# Designing a minibinder against a glutaredoxin

How does a small helical protein grip a surface that mixes exposed hydrophobic side chains with charged ones? This site, on a glutaredoxin from unclassified Acidobacteriota, consists mostly of loops, where leucine and tyrosine lie among lysine, arginine and glutamate. Covering the oily groups risks cutting the charges off from water. All structures and binding effects here are computed, and none is measured.

Target sequence: MTLTMYSRPGCHLCHDMKAVIERIAETLPLVLEEIDISTDPALETRYGLEIPVLMIGERKAAKYRVTENELRRLLLARNEEADRPDRPPFNPGPGR

Starting binder, 80 residues: SRRERLKREAKRDYDRIVDIMMRASDNIEEGPDKRELRELREELIRVRARLLQNEARAPFRNGLNMARVMIELIKRILAQ

Here is the predicted structure of the unmutated complex.
């Protein structure tokens, strides 16, 4: 499983979040991809006030900080809902 | 020691800044609550000013800068 972390050089919180991810990686098969937003103005605009930003797939899973317990829960929730949109059946009938 | 006390105080203030930043970011994304944003901005200003005066602030420069930008962003949101 690949996680993406948007970060900036010299970011104290980014180092802390990476440490959490590396601890989980000792027991779960995952790969962290780090993207330096300072190299791309569009990424700076999008994420600059929220870094570090952790993505699981295309979903923003965390910003600023994440605990090990919280990240494990997010990874489990991802697996349980990967193939099923969270959208209940609706009544498409004419009665509305 | 004085040096260790200043480091602990700087870390405490920085942790508070991060908490405020998280709450402000969530509020802005989920539909701004102007009353809450005003309160968050006021506290962010006070805590940031306290940290800026702390000699042990150097590790938190990126966060102090982000807080400055958030303070201005909230001001613009509140003016609308």

Each mutant is made from, and compared with, the parent sequence, meaning the best design so far.

## 1. Position 22

Problem: M22, in the binder's first helix, rests against target Y64. What does M to L at position 22 do?

Solution: Predicted affinity is much lower, and no reliable binding mode emerges. Branched leucine may fit the ring less well than flexible methionine.

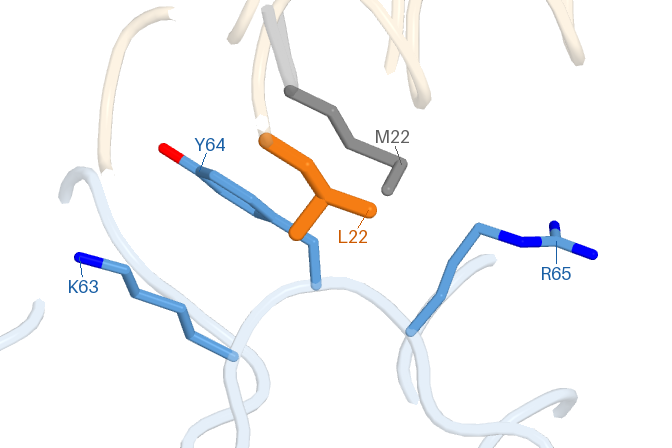
M to L at position 22 beside target K63, Y64 and R65, with the old side chain gray, the new orange and target residues blue. Throughout, dashed lines are the polar contacts of just the one model drawn; only those that persist from model to model count as bonds in the text.

## 2. Position 29

Problem: Binder E29, in the first helix, forms salt bridges with target K60 and K63 but lies near the like-charged E50. How does E to S at position 29 fare?

Solution: It is predicted to weaken binding, and the binder's placement becomes uncertain. Attraction to the lysines probably outweighs repulsion from E50.

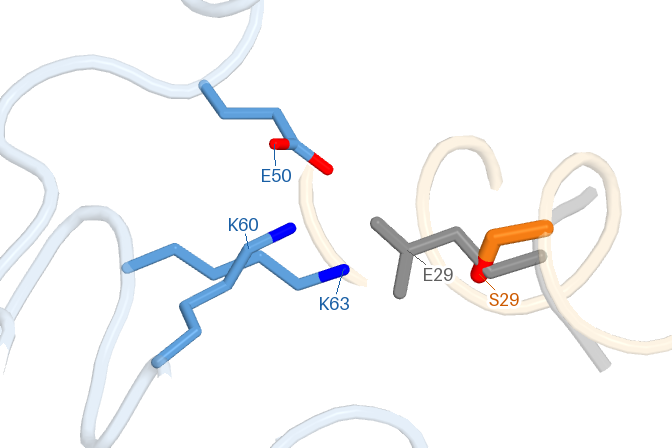
E to S at position 29, with target E50, K60 and K63.

## 3. Positions 21 and 29

Problem: Binder M21 lies against target Y64, and E29 pairs with the lysines. What follows from M to Q at position 21 with E to Y at position 29?

Solution: The calculation strongly disfavors the mutant and finds no convincing arrangement. Hydrophobic cover and charge both change, so neither edit can be singled out.

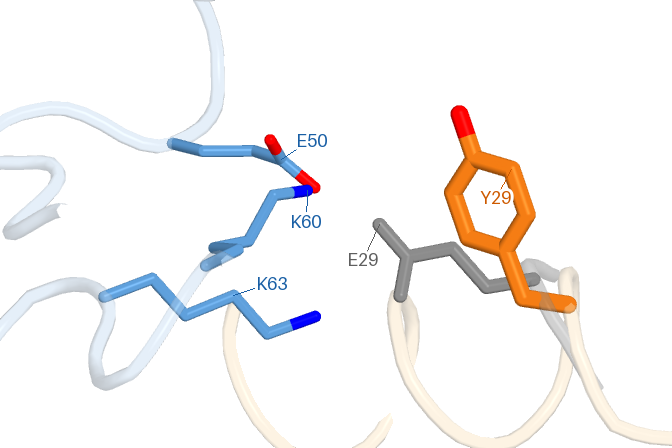
E to Y at position 29, overlaid on the parent's pose, with target E50, K60 and K63.

## 4. Position 66

Problem: M66, in the binder's third helix, nestles against target L49 and I51. How does M to I at position 66 compare?

Solution: It is a far poorer predicted binder, with no dependable docking. Isoleucine branches near the backbone and may lack the necessary reach.

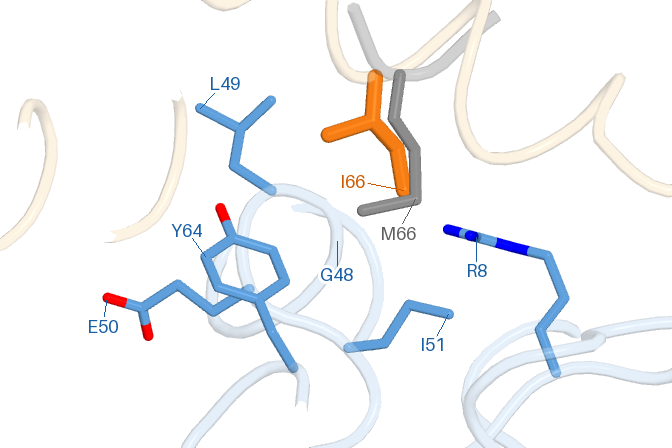
M to I at position 66, with target residues including L49, I51 and Y64.

## 5. Position 15

Problem: Binder D15, in the first helix, forms a salt bridge with target R65. What comes of D to Q at position 15?

Solution: Predicted affinity is lower. Q15 only grazes R65. Binder V18 gains contact with target Y64, and binder K11 no longer sits near the like-charged R65, but these changes apparently cannot repay the lost ion pair.

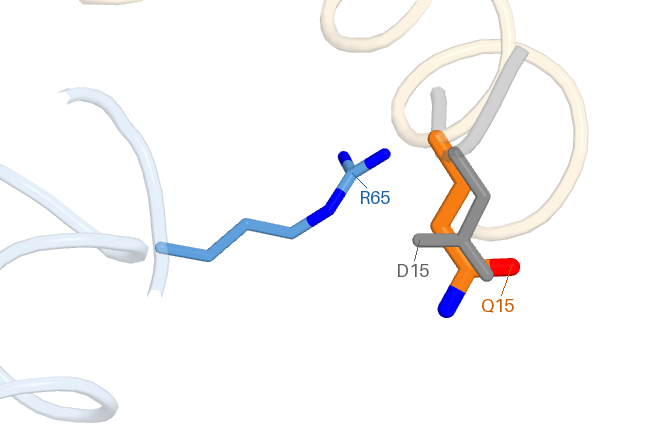
D to Q at position 15, with target R65.

## 6. Positions 15 and 29

Problem: Binder D15 pairs with target R65, and E29 with K60 and K63. What about D to L at position 15 with E to I at position 29?

Solution: The edits are predicted to destabilize the complex greatly, leaving its geometry unresolved. Together they probably deprive the target's positive charges of partners.

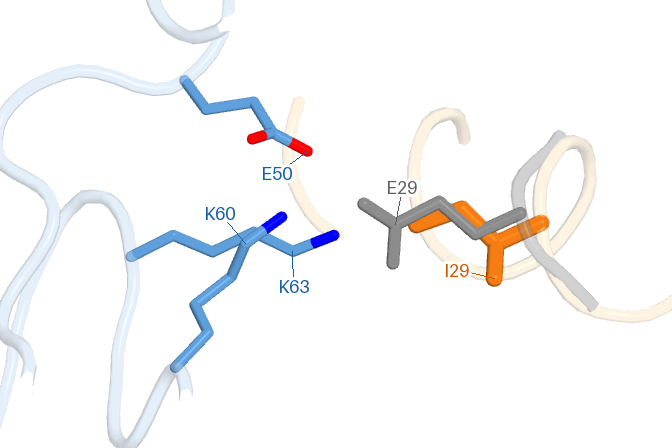
E to I at position 29, overlaid on the parent's pose, with target E50, K60 and K63.

## 7. Position 25

Problem: Binder S25, in the first helix, hydrogen-bonds to target E50 and K63. How is S to D at position 25 received?

Solution: Predicted affinity falls sharply, with no trustworthy placement. Aspartate could attract K63, but it is larger than serine and may repel E50.

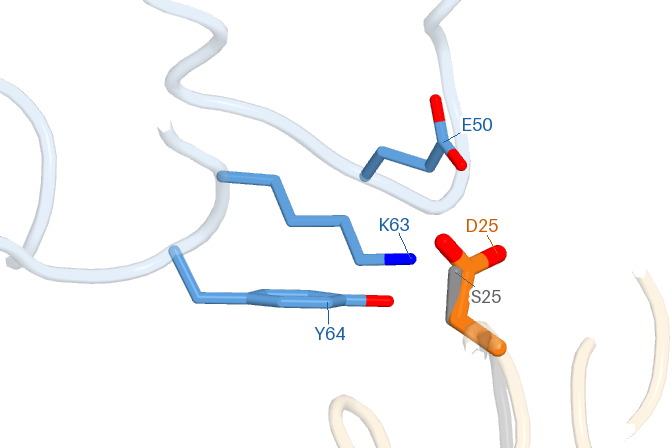
S to D at position 25, overlaid on the parent's pose, with target E50, K63 and Y64.

## 8. Position 25

Problem: Take the same serine, bonded to target E50 and K63. What does S to V at position 25 do?

Solution: It is strongly disfavored by the calculation, and the docking is uncertain. Valine adds bulk and has no hydroxyl, and either could matter.

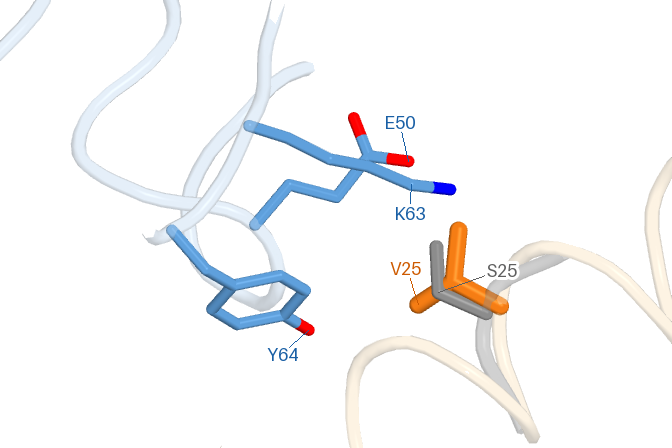
S to V at position 25, overlaid on the parent's pose, with target E50, K63 and Y64.

## 9. Positions 15 and 73

Problem: Binder D15 pairs with target R65, while L73, in the third helix, just brushes target L49. What results from D to E at position 15 with L to I at position 73?

Solution: The mutant is a much poorer predicted binder, without a credible binding mode. Charge is preserved, which suggests a problem of shape at either position or both.

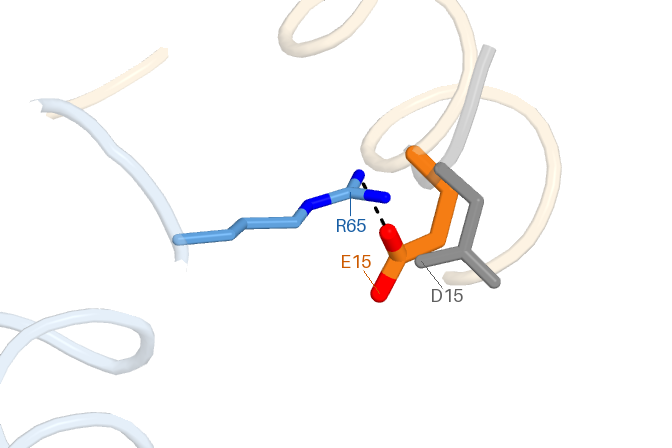
D to E at position 15, with target R65.

## 10. Positions 18 and 29

Problem: Binder V18, in the first helix, touches target L13 and R65, and E29 pairs with the lysines. How does V to P at position 18 fare with E to Y at position 29?

Solution: The combination is predicted to weaken binding, and no clear arrangement appears. Proline may distort the helix and tyrosine removes the charge, but their effects cannot be separated.

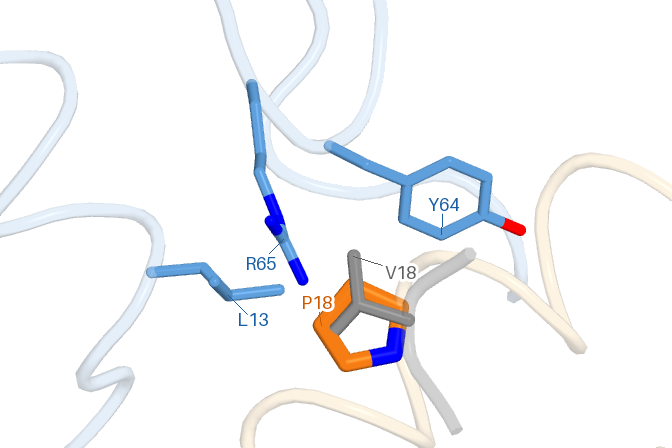
V to P at position 18, with target L13, Y64 and R65.

## 11. Position 26

Problem: Binder D26, in the first helix, forms a salt bridge with target K63. What is the effect of D to E at position 26?

Solution: Predicted affinity is lower, and the placement is unreliable. The longer side chain may put the same charge in a less useful spot.

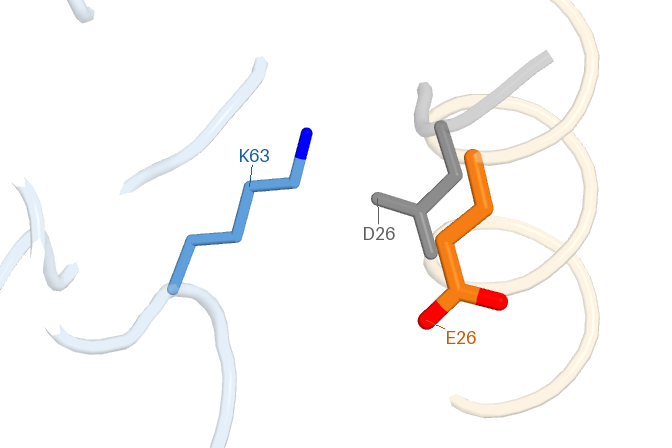
D to E at position 26, with target K63.

## 12. Position 29

Problem: Binder E29 sits among target E50, K60 and K63. Where does E to Q at position 29 lead?

Solution: The calculation disfavors it and settles on no firm binding mode. Glutamine nearly matches glutamate in shape, so charge appears to be what counts.

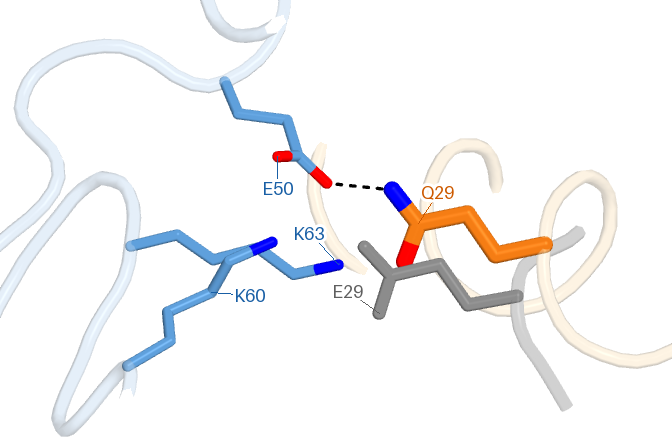
E to Q at position 29, with target E50, K60 and K63.

## 13. Position 26

Problem: Return to binder D26 and its partner, target K63. What does D to Q at position 26 bring?

Solution: It is predicted to destabilize the complex, whose geometry becomes doubtful. Like glutamate, glutamine may be too long, and it also lacks the charge.

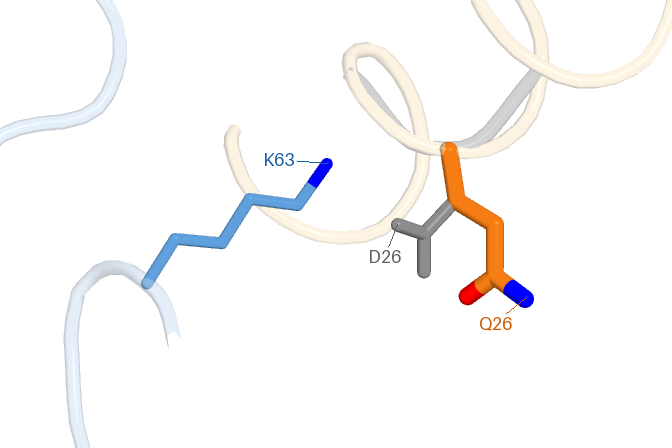
D to Q at position 26, overlaid on the parent's pose, with target K63.

## 14. Position 25

Problem: Binder S25 offers its hydroxyl to target E50 and K63. How does S to Q at position 25 compare?

Solution: Predicted affinity is far lower, with no secure docking. All three replacements exceed serine in size, which suggests limited room.

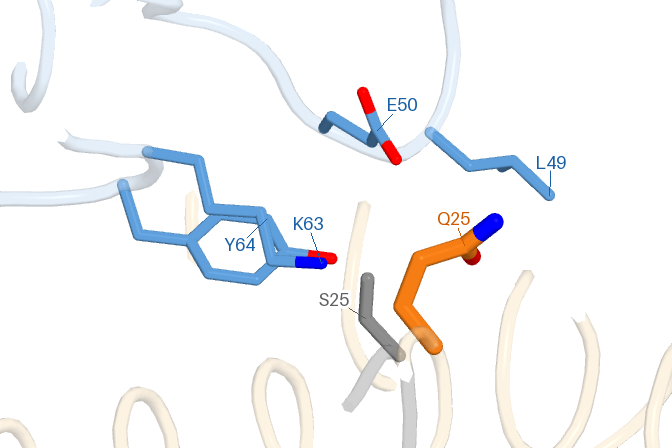
S to Q at position 25, with target L49, E50, K63 and Y64.

## 15. Position 73

Problem: Binder L73 makes only glancing contact with target L49. What happens with L to K at position 73?

Solution: The edit is predicted to strengthen binding, and the mutant becomes the parent sequence. K73 lies against L49, perhaps using its long hydrocarbon stem while its charge stays in water. Binder M70 also reaches L49, N62 meets target C11, and M21 gains a backbone hydrogen bond with target Y64.

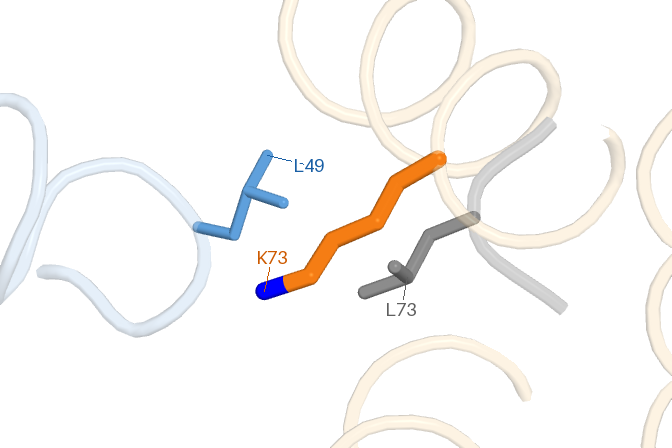
L to K at position 73, with target L49.

## 16. Position 69

Problem: Binder V69, in the third helix, also rests on target L49. What does V to G at position 69 do?

Solution: The calculation favors it, so G69 joins K73 in the parent sequence. Glycine scarcely contacts L49, and the new M70 contact and M21 hydrogen bond disappear. However, binder M66 now reaches target E50 and Y64, and S25 presses against K63. Removing bulk may let the helices settle into a better fit.

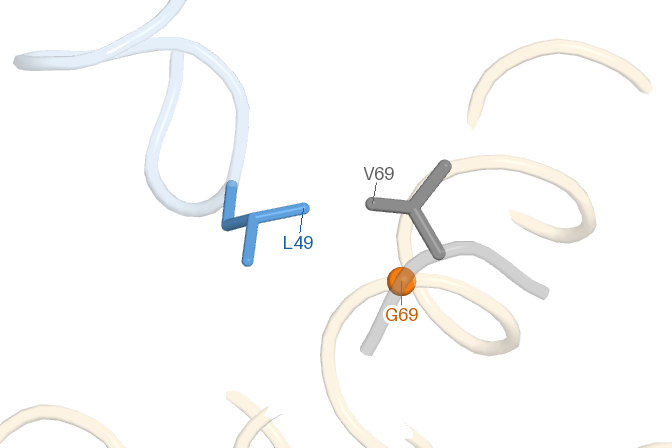
V to G at position 69, with target L49.

## 17. Position 18

Problem: Binder V18 contacts target L13 and R65. What follows from V to W at position 18?

Solution: The mutant is a far poorer predicted binder. W18 touches L13, Y64 and R65, and binder M22 reaches K63. Yet binder Y14 leaves target L13, N62 loses its hydrogen bond to R8, and M66 leaves E50. The large ring probably wedges other parts of the interface apart.

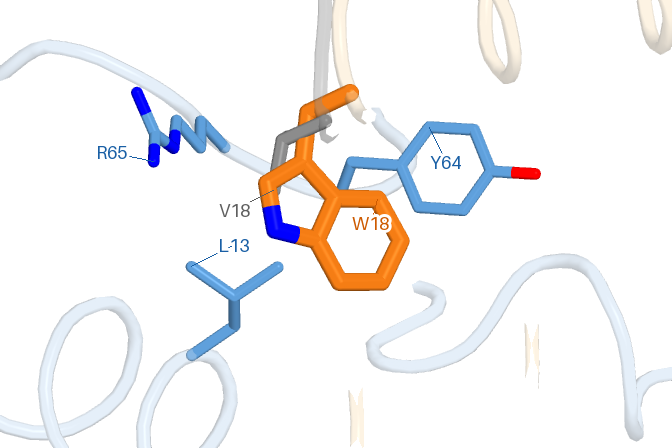
V to W at position 18, with target L13, Y64 and R65.

## 18. Positions 14 and 60

Problem: Binder Y14, in the first helix, lies on target L13. Binder F60, in a loop, touches target H12 in the starting design but has no steady contact in the present parent. What about Y to H at position 14 with F to Y at position 60?

Solution: Predicted affinity is higher, and both edits are kept. H14 still covers L13, and Y60 rests on H12. Binder K11 is no longer near target R65, while S25 loses a contact with Y64. The ring contact and reduced repulsion may help, but neither edit can be credited alone.

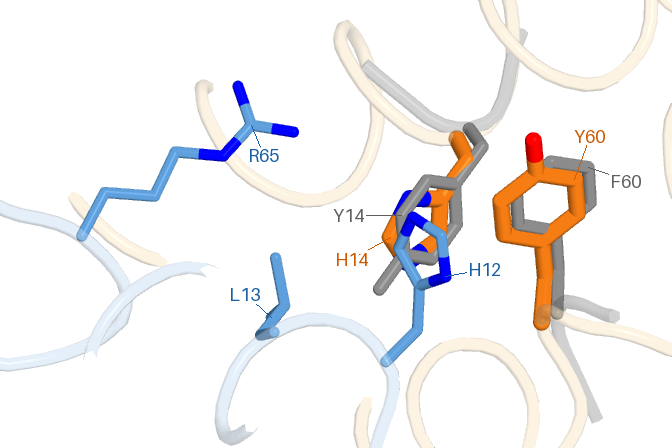
Y to H at position 14 and F to Y at position 60, with target H12, L13 and R65.

## What this target wants

The best design carries H14, Y60, G69 and K73. It is a far better predicted binder than the start, with a confidently modelled interface.

Final sequence: SRRERLKREAKRDHDRIVDIMMRASDNIEEGPDKRELRELREELIRVRARLLQNEARAPYRNGLNMARGMIEKIKRILAQ

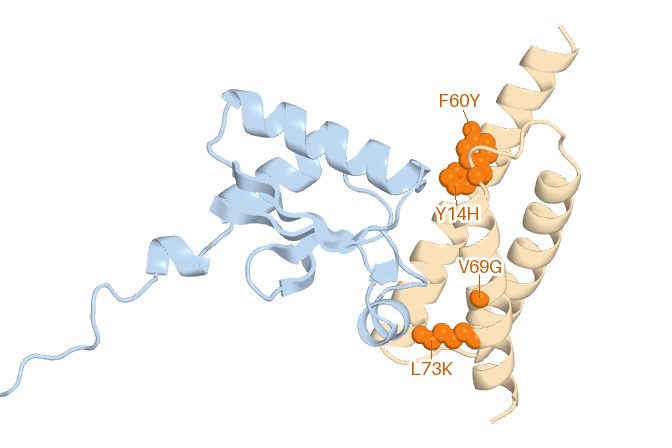
The final complex, with the target pale blue, the binder pale orange and side chains that differ from the start as orange spheres.

The predictions favor acidic binder residues opposite the target's positive charges: D15 for R65, D26 for K63, and E29 for K60 and K63. Between them, position 25 suits a small serine that hydrogen-bonds to K63.

For packing, they favor a compact V18 against target L13, Y64 and R65, flexible M21 and M22 over Y64, and M66 across L49, E50, I51 and Y64. Near target L49, they prefer glycine at binder position 69 and a long lysine at 73. Binder N62 hydrogen-bonds to target R8 and touches C11, while the rings of H14 and Y60, tested only together, cover L13 and H12.

The calculations argue against neutralizing the acids, lengthening D26, enlarging S25, crowding position 18 with tryptophan, or placing branched side chains at 22 and 66.